Side-chain swaps in a nanobody against a bacterial DUF302 domain-containing protein

Target sequence: MEQPDFSYTVTTARDFEAAVKAVEEATAAQGMKVQHVHDVQATLRSKGYDSDPLKIIEICNARYAHEVLAKDILISLMMPCKINVYVRDGKTYISALRPTMLAQFFPHARLEEVAREVDTKIRTIVEAAR

Starting nanobody sequence: QLQLQESGPGLVKPSETLSLTCTVSGGSREPEAIVRGWIRQPPGKGLEWIGHIDDLEFTYYNPSLENRVTISVDTSKNQFSLKLSSVTAADTAVYYCARATFFIIGNKLELKIYRGQGTLVTVSS

The site on this DUF302 protein combines a hydrophobic, largely helical patch (I73, L74, L77, M78, F105, F106), polar strand residues (H38, E58) and a loop near the N-terminus. Numbering runs sequentially along each chain, without an antibody scheme. All structures and outcomes here are computed, and none is measured. Each variant is made from and ranked against the current lead, initially the starting nanobody.

1. Binder H52, in CDR2, hydrogen-bonds to the backbone of target S76 and M79 and rests against target L77. What is the binding outcome of H52Y? Prediction: A large reduction. The variant cannot be placed on the target with confidence. The longer tyrosine probably cannot fit where histidine reaches the backbone.

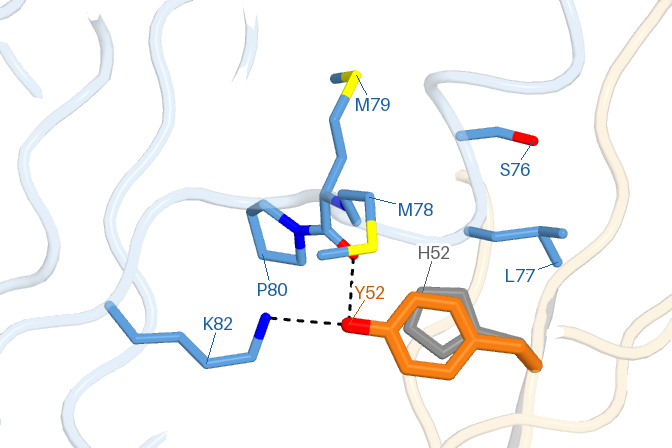
H52Y near target S76, L77 and M79, with the old side chain gray, the new one orange and target residues blue. These views use one predicted model apiece and draw its polar contacts as dashes; the text follows the consensus of the predictions, so the two can differ.

2. Binder E57, in CDR2, only grazes target K47. Is E57D a swap I'd regret ordering? Prediction: Not really; expected binding is about the same, and the current lead stays. Binder D57 forms a salt bridge with target K47, but the attraction may be offset by the cost of taking both charges out of water.

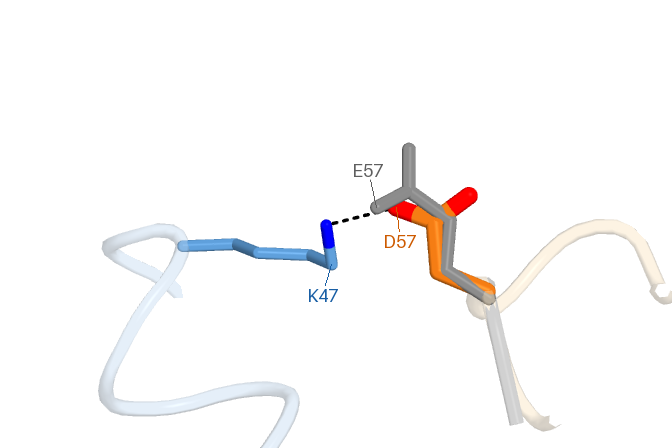
E57D beside target K47.

3. Binder Y60, in CDR2, lies against target H38, E58, P80 and K82, while binder R99, in CDR3, brushes target L77. Does Y60R/R99H bind more tightly or more loosely than the current lead? Prediction: Neither; it is modelled to bind about as well and is not kept. Binder R60 keeps contact with target P80 and makes a salt bridge to target E58, but sits near the positive target K82. Binder H99 still only brushes target L77, and binder A98 loses contact with that leucine. Attraction and repulsion may cancel, though the swaps' effects cannot be separated.

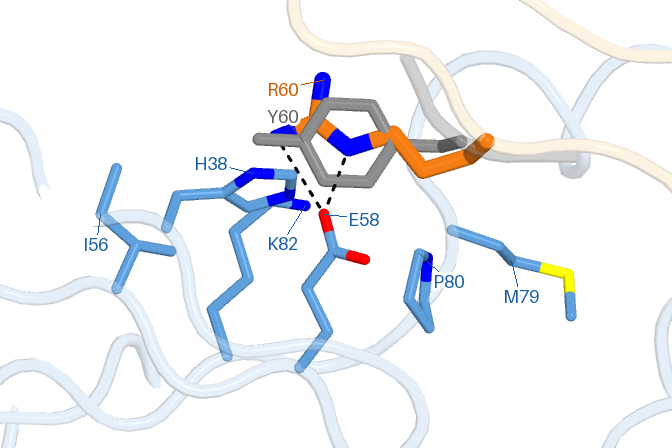
Y60R among target H38, E58, P80 and K82.

4. Binder F58, in CDR2, contacts target H38, V40, T43 and I56. What does F58I do to binding? Prediction: An improvement, and this variant becomes the current lead. Binder I58 retains only target H38, so the contacts do not explain the gain. A compact hydrophobic side chain may sit here more easily than a ring.

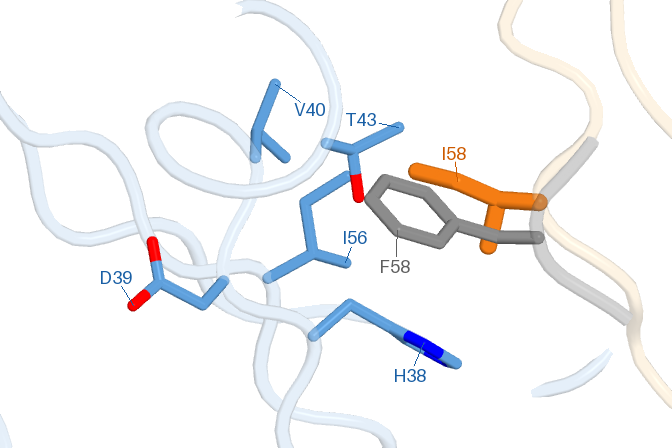
F58I with target H38, V40, T43 and I56.

5. Binder T101, in CDR3, has no lasting contact with the target. Would I regret ordering T101D? Prediction: No, it improves computed binding and joins F58I in the current lead. Binder D101 makes no lasting contact either, but binder K108 gains a salt bridge to target D5. The benefit is probably indirect, perhaps through the shape of CDR3.

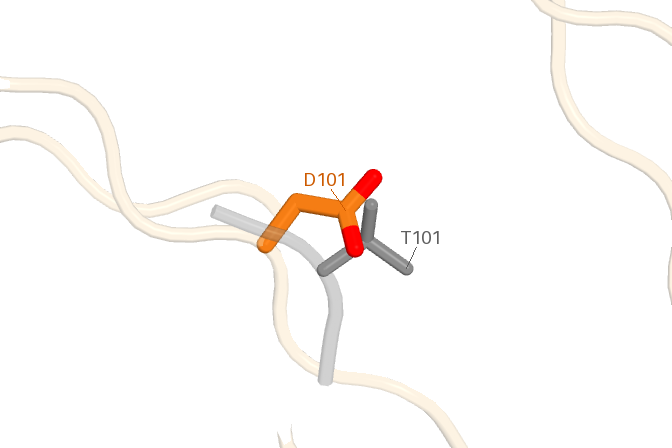
T101D, with no target residue near enough to draw.

6. Binder L111, in CDR3, nestles against target M78, F105 and F106. Does L111Y hold the target more tightly or more loosely? Prediction: More loosely, so leucine stays. Binder Y111 touches target F105 and hydrogen-bonds to its backbone, and binder F102 also gains contact with that residue. However, the tyrosine loses target M78 and F106, and that hydrophobic packing seems worth more than the new bond.

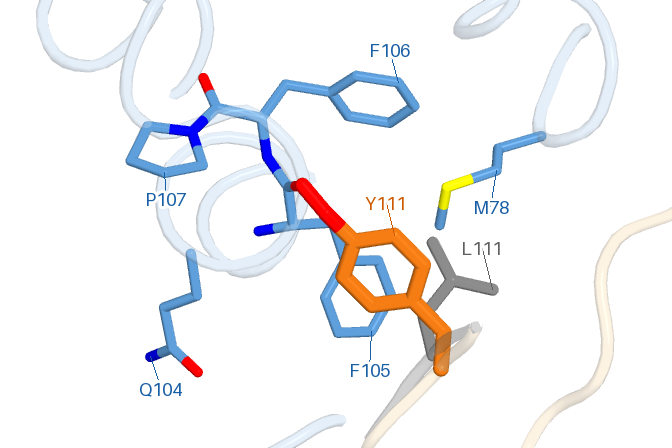
L111Y beside target M78, F105 and F106.

7. Binder I113, in CDR3, sits against target L74 and F106. What is the binding outcome of I113E? Prediction: A reduction, and the swap is dropped. Binder E113 keeps both contacts but lies near the negative target D72. Binder framework residue W49 loses target L69 and I73, and binder K108 loses its salt bridge. Placing an acid on a hydrophobic patch beside another acid is the likely cost.

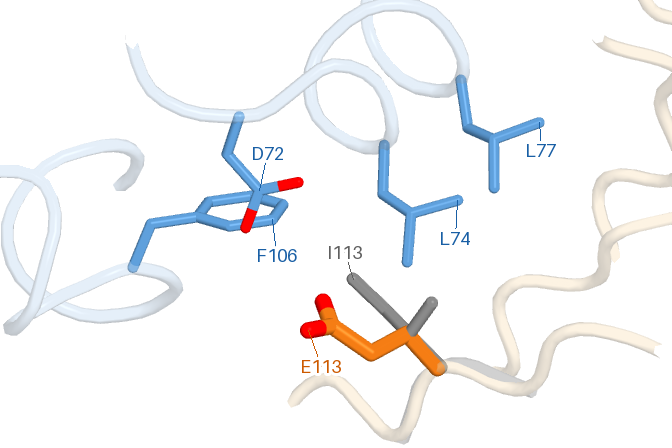
I113E near target D72, L74 and F106.

8. In the binder's CDR3, R99 skims target L77 and A100 presses against it. Is R99I/A100Y an order I'd regret? Prediction: Probably; modelled binding gets far worse, and neither swap is kept. No reliable bound arrangement emerges. A tyrosine in alanine's space could crowd target L77, but either swap may be responsible.

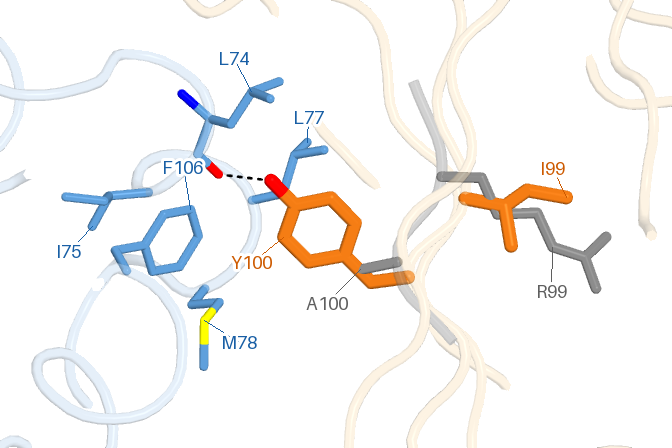
R99I/A100Y with target L74, L77, M78 and F106.

9. Binder G37, in CDR1, and binder R99 each touch target L77 only lightly. Is G37D/R99T tighter or looser than the current lead? Prediction: Looser, so it is set aside. Binder D37 hydrogen-bonds to target S76 and meets target L77, which binder T99 still only grazes. Binder E66 gains a hydrogen bond to target H36, and binder I113 reaches target L77. Against that, binder W49 loses target L69 and I73, and binder N107 loses its backbone hydrogen bond to target D5. A partly buried charge may shift the interface, though neither swap is tested alone.

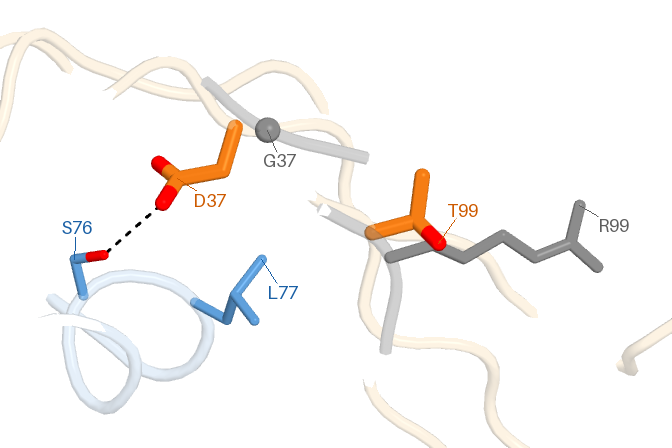
G37D/R99T beside target S76 and L77.

10. Binder I58 leans on target H38. How does binding respond to I58T? Prediction: A reduction, so isoleucine stays. Binder T58 touches the same histidine, leaving no explanation in the contacts. Since isoleucine outranks both phenylalanine and threonine, the position appears to suit a medium-sized, nonpolar side chain.

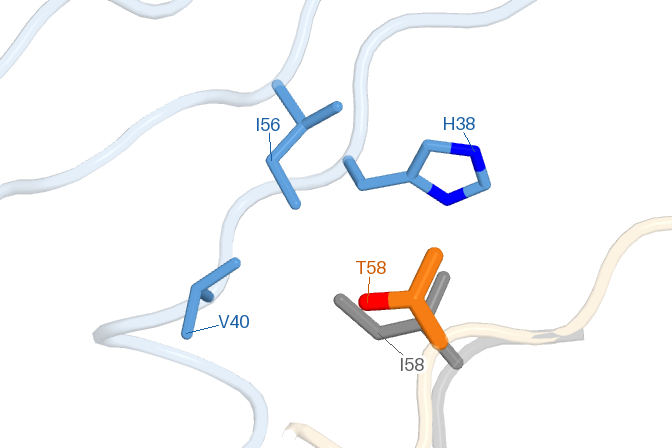
I58T with target H38, V40 and I56.

11. Binder Y60 now contacts target E58, P80 and K82, and binder L111 contacts target M78, F105 and F106. Would I be sorry to order Y60N/L111M? Prediction: No, expected binding improves, and both swaps enter the current lead. Binder N60 hydrogen-bonds to target E58, while binder M111 keeps target F105 and F106. Binder F102 gains target F105 and binder I113 gains target L77, although binder W49 loses target L69. A neutral amide may suit the mixed charges, and flexible methionine may adapt to the aromatic rings, but neither can take sole credit.

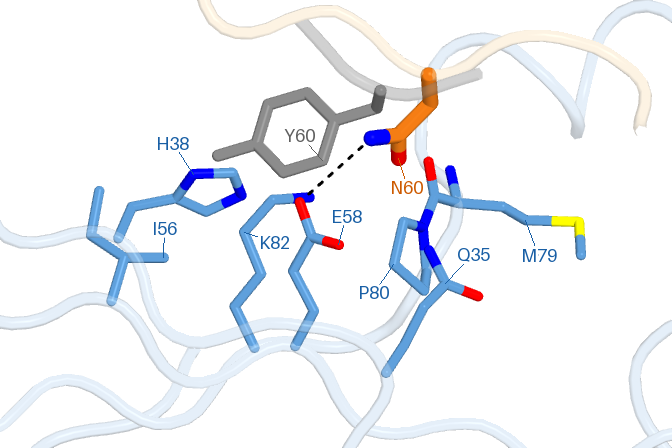
Y60N among target H38, E58, P80 and K82.

12. Binder I113 now touches target L74, L77 and F106. Does I113V tighten or loosen binding? Prediction: Neither; it is computed to bind about as well, and isoleucine stays. Binder V113 reaches only target L74, suggesting that the other contacts are dispensable when the side chain remains small and nonpolar.

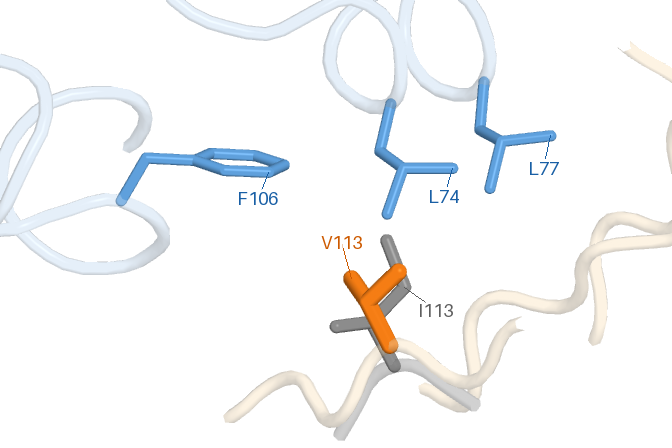
I113V near target L74, L77 and F106.

13. Binder N60 hydrogen-bonds to target E58. What is the binding outcome of N60F? Prediction: A reduction, so asparagine stays. Binder F60 spreads across target H38, E58, P80 and K82, and binder L56 loses target V40. The ring probably covers charged groups without offering the polar partner that asparagine, tyrosine or arginine could.

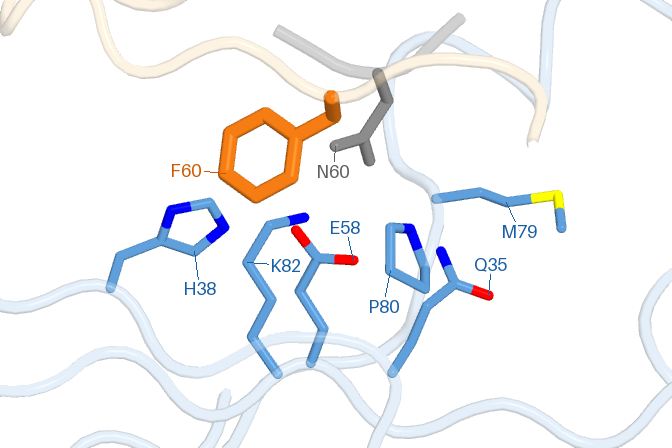
N60F with target H38, E58, P80 and K82.

14. Binder I113 rests on target L74, L77 and F106. Is I113W something I'd regret ordering? Prediction: Probably; computed binding gets much worse, and the current lead stands. Binder W113 contacts only target L74. Valine loses the same contacts with little effect, so tryptophan's bulk is the likelier problem.

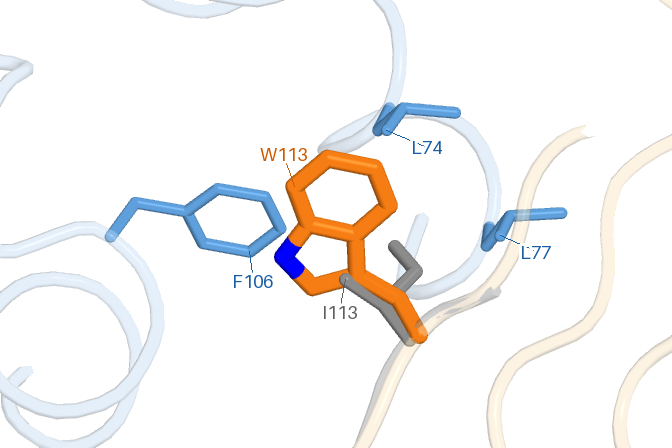
I113W beside target L74, L77 and F106.

15. Binder N107, in CDR3, hydrogen-bonds to target E2 and pairs backbone to backbone with target D5. Does N107D bind more tightly or more loosely? Prediction: Neither; modelled binding is similar, and the swap is not kept. Binder D107 loses both bonds, touches target P4 and sits near the like charge of target D5. These contacts do not explain the tolerance, though the target's terminal loop may be able to adjust.

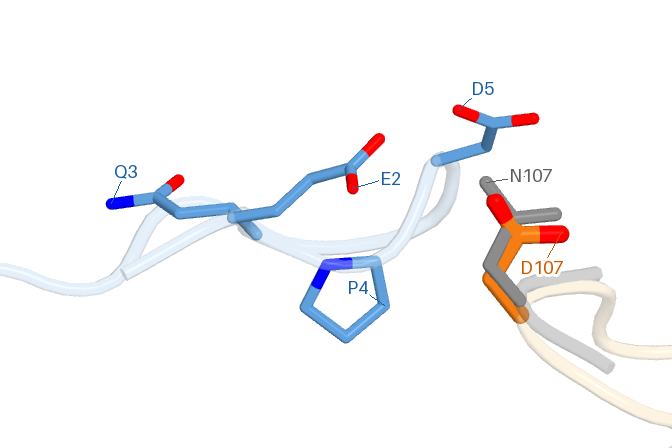
N107D alongside target E2, P4 and D5.

The best design overall carries F58I/Y60N/T101D/L111M. It is predicted to bind far better than the start, with a confidently modelled interface.

Final sequence: QLQLQESGPGLVKPSETLSLTCTVSGGSREPEAIVRGWIRQPPGKGLEWIGHIDDLEITNYNPSLENRVTISVDTSKNQFSLKLSSVTAADTAVYYCARADFFIIGNKLEMKIYRGQGTLVTVSS

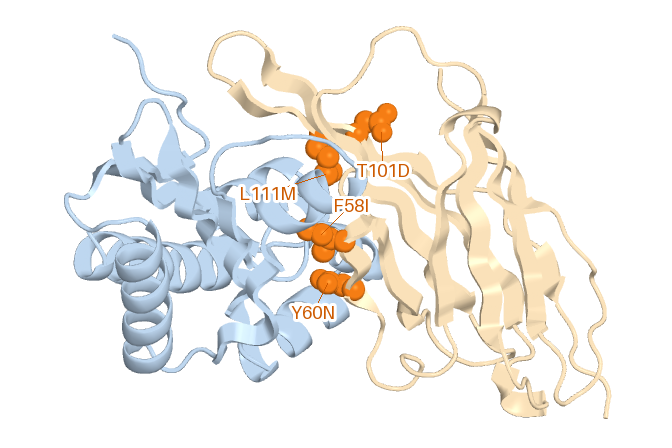
The final complex, with the target pale blue, the binder pale orange and side chains that differ from the start as orange spheres.

What does this target want from a binder? The predictions favor nonpolar cover for its helical patch. Binder framework residues I39, L47 and W49 meet target I73, binder V35 and A100 meet target L77, and binder F102, L109 and M111 gather on target F105. They favor methionine or leucine at binder position 111 and isoleucine or valine at 113.

In the binder's CDR2, they favor H52 for its bonds to the target backbone, isoleucine at 58 against target H38, and a small polar residue such as asparagine at 60 facing target E58. Aspartate at binder position 101 appears to help indirectly, while positions 57 and 107 tolerate the aspartates tried.

The predictions argue against tyrosine at binder positions 52 and 111, phenylalanine or threonine at 58, phenylalanine at 60, and negative charge or great bulk at 113. They also disfavor R99I/A100Y and G37D/R99T, pairs that bring bulk or an acid up against target L77.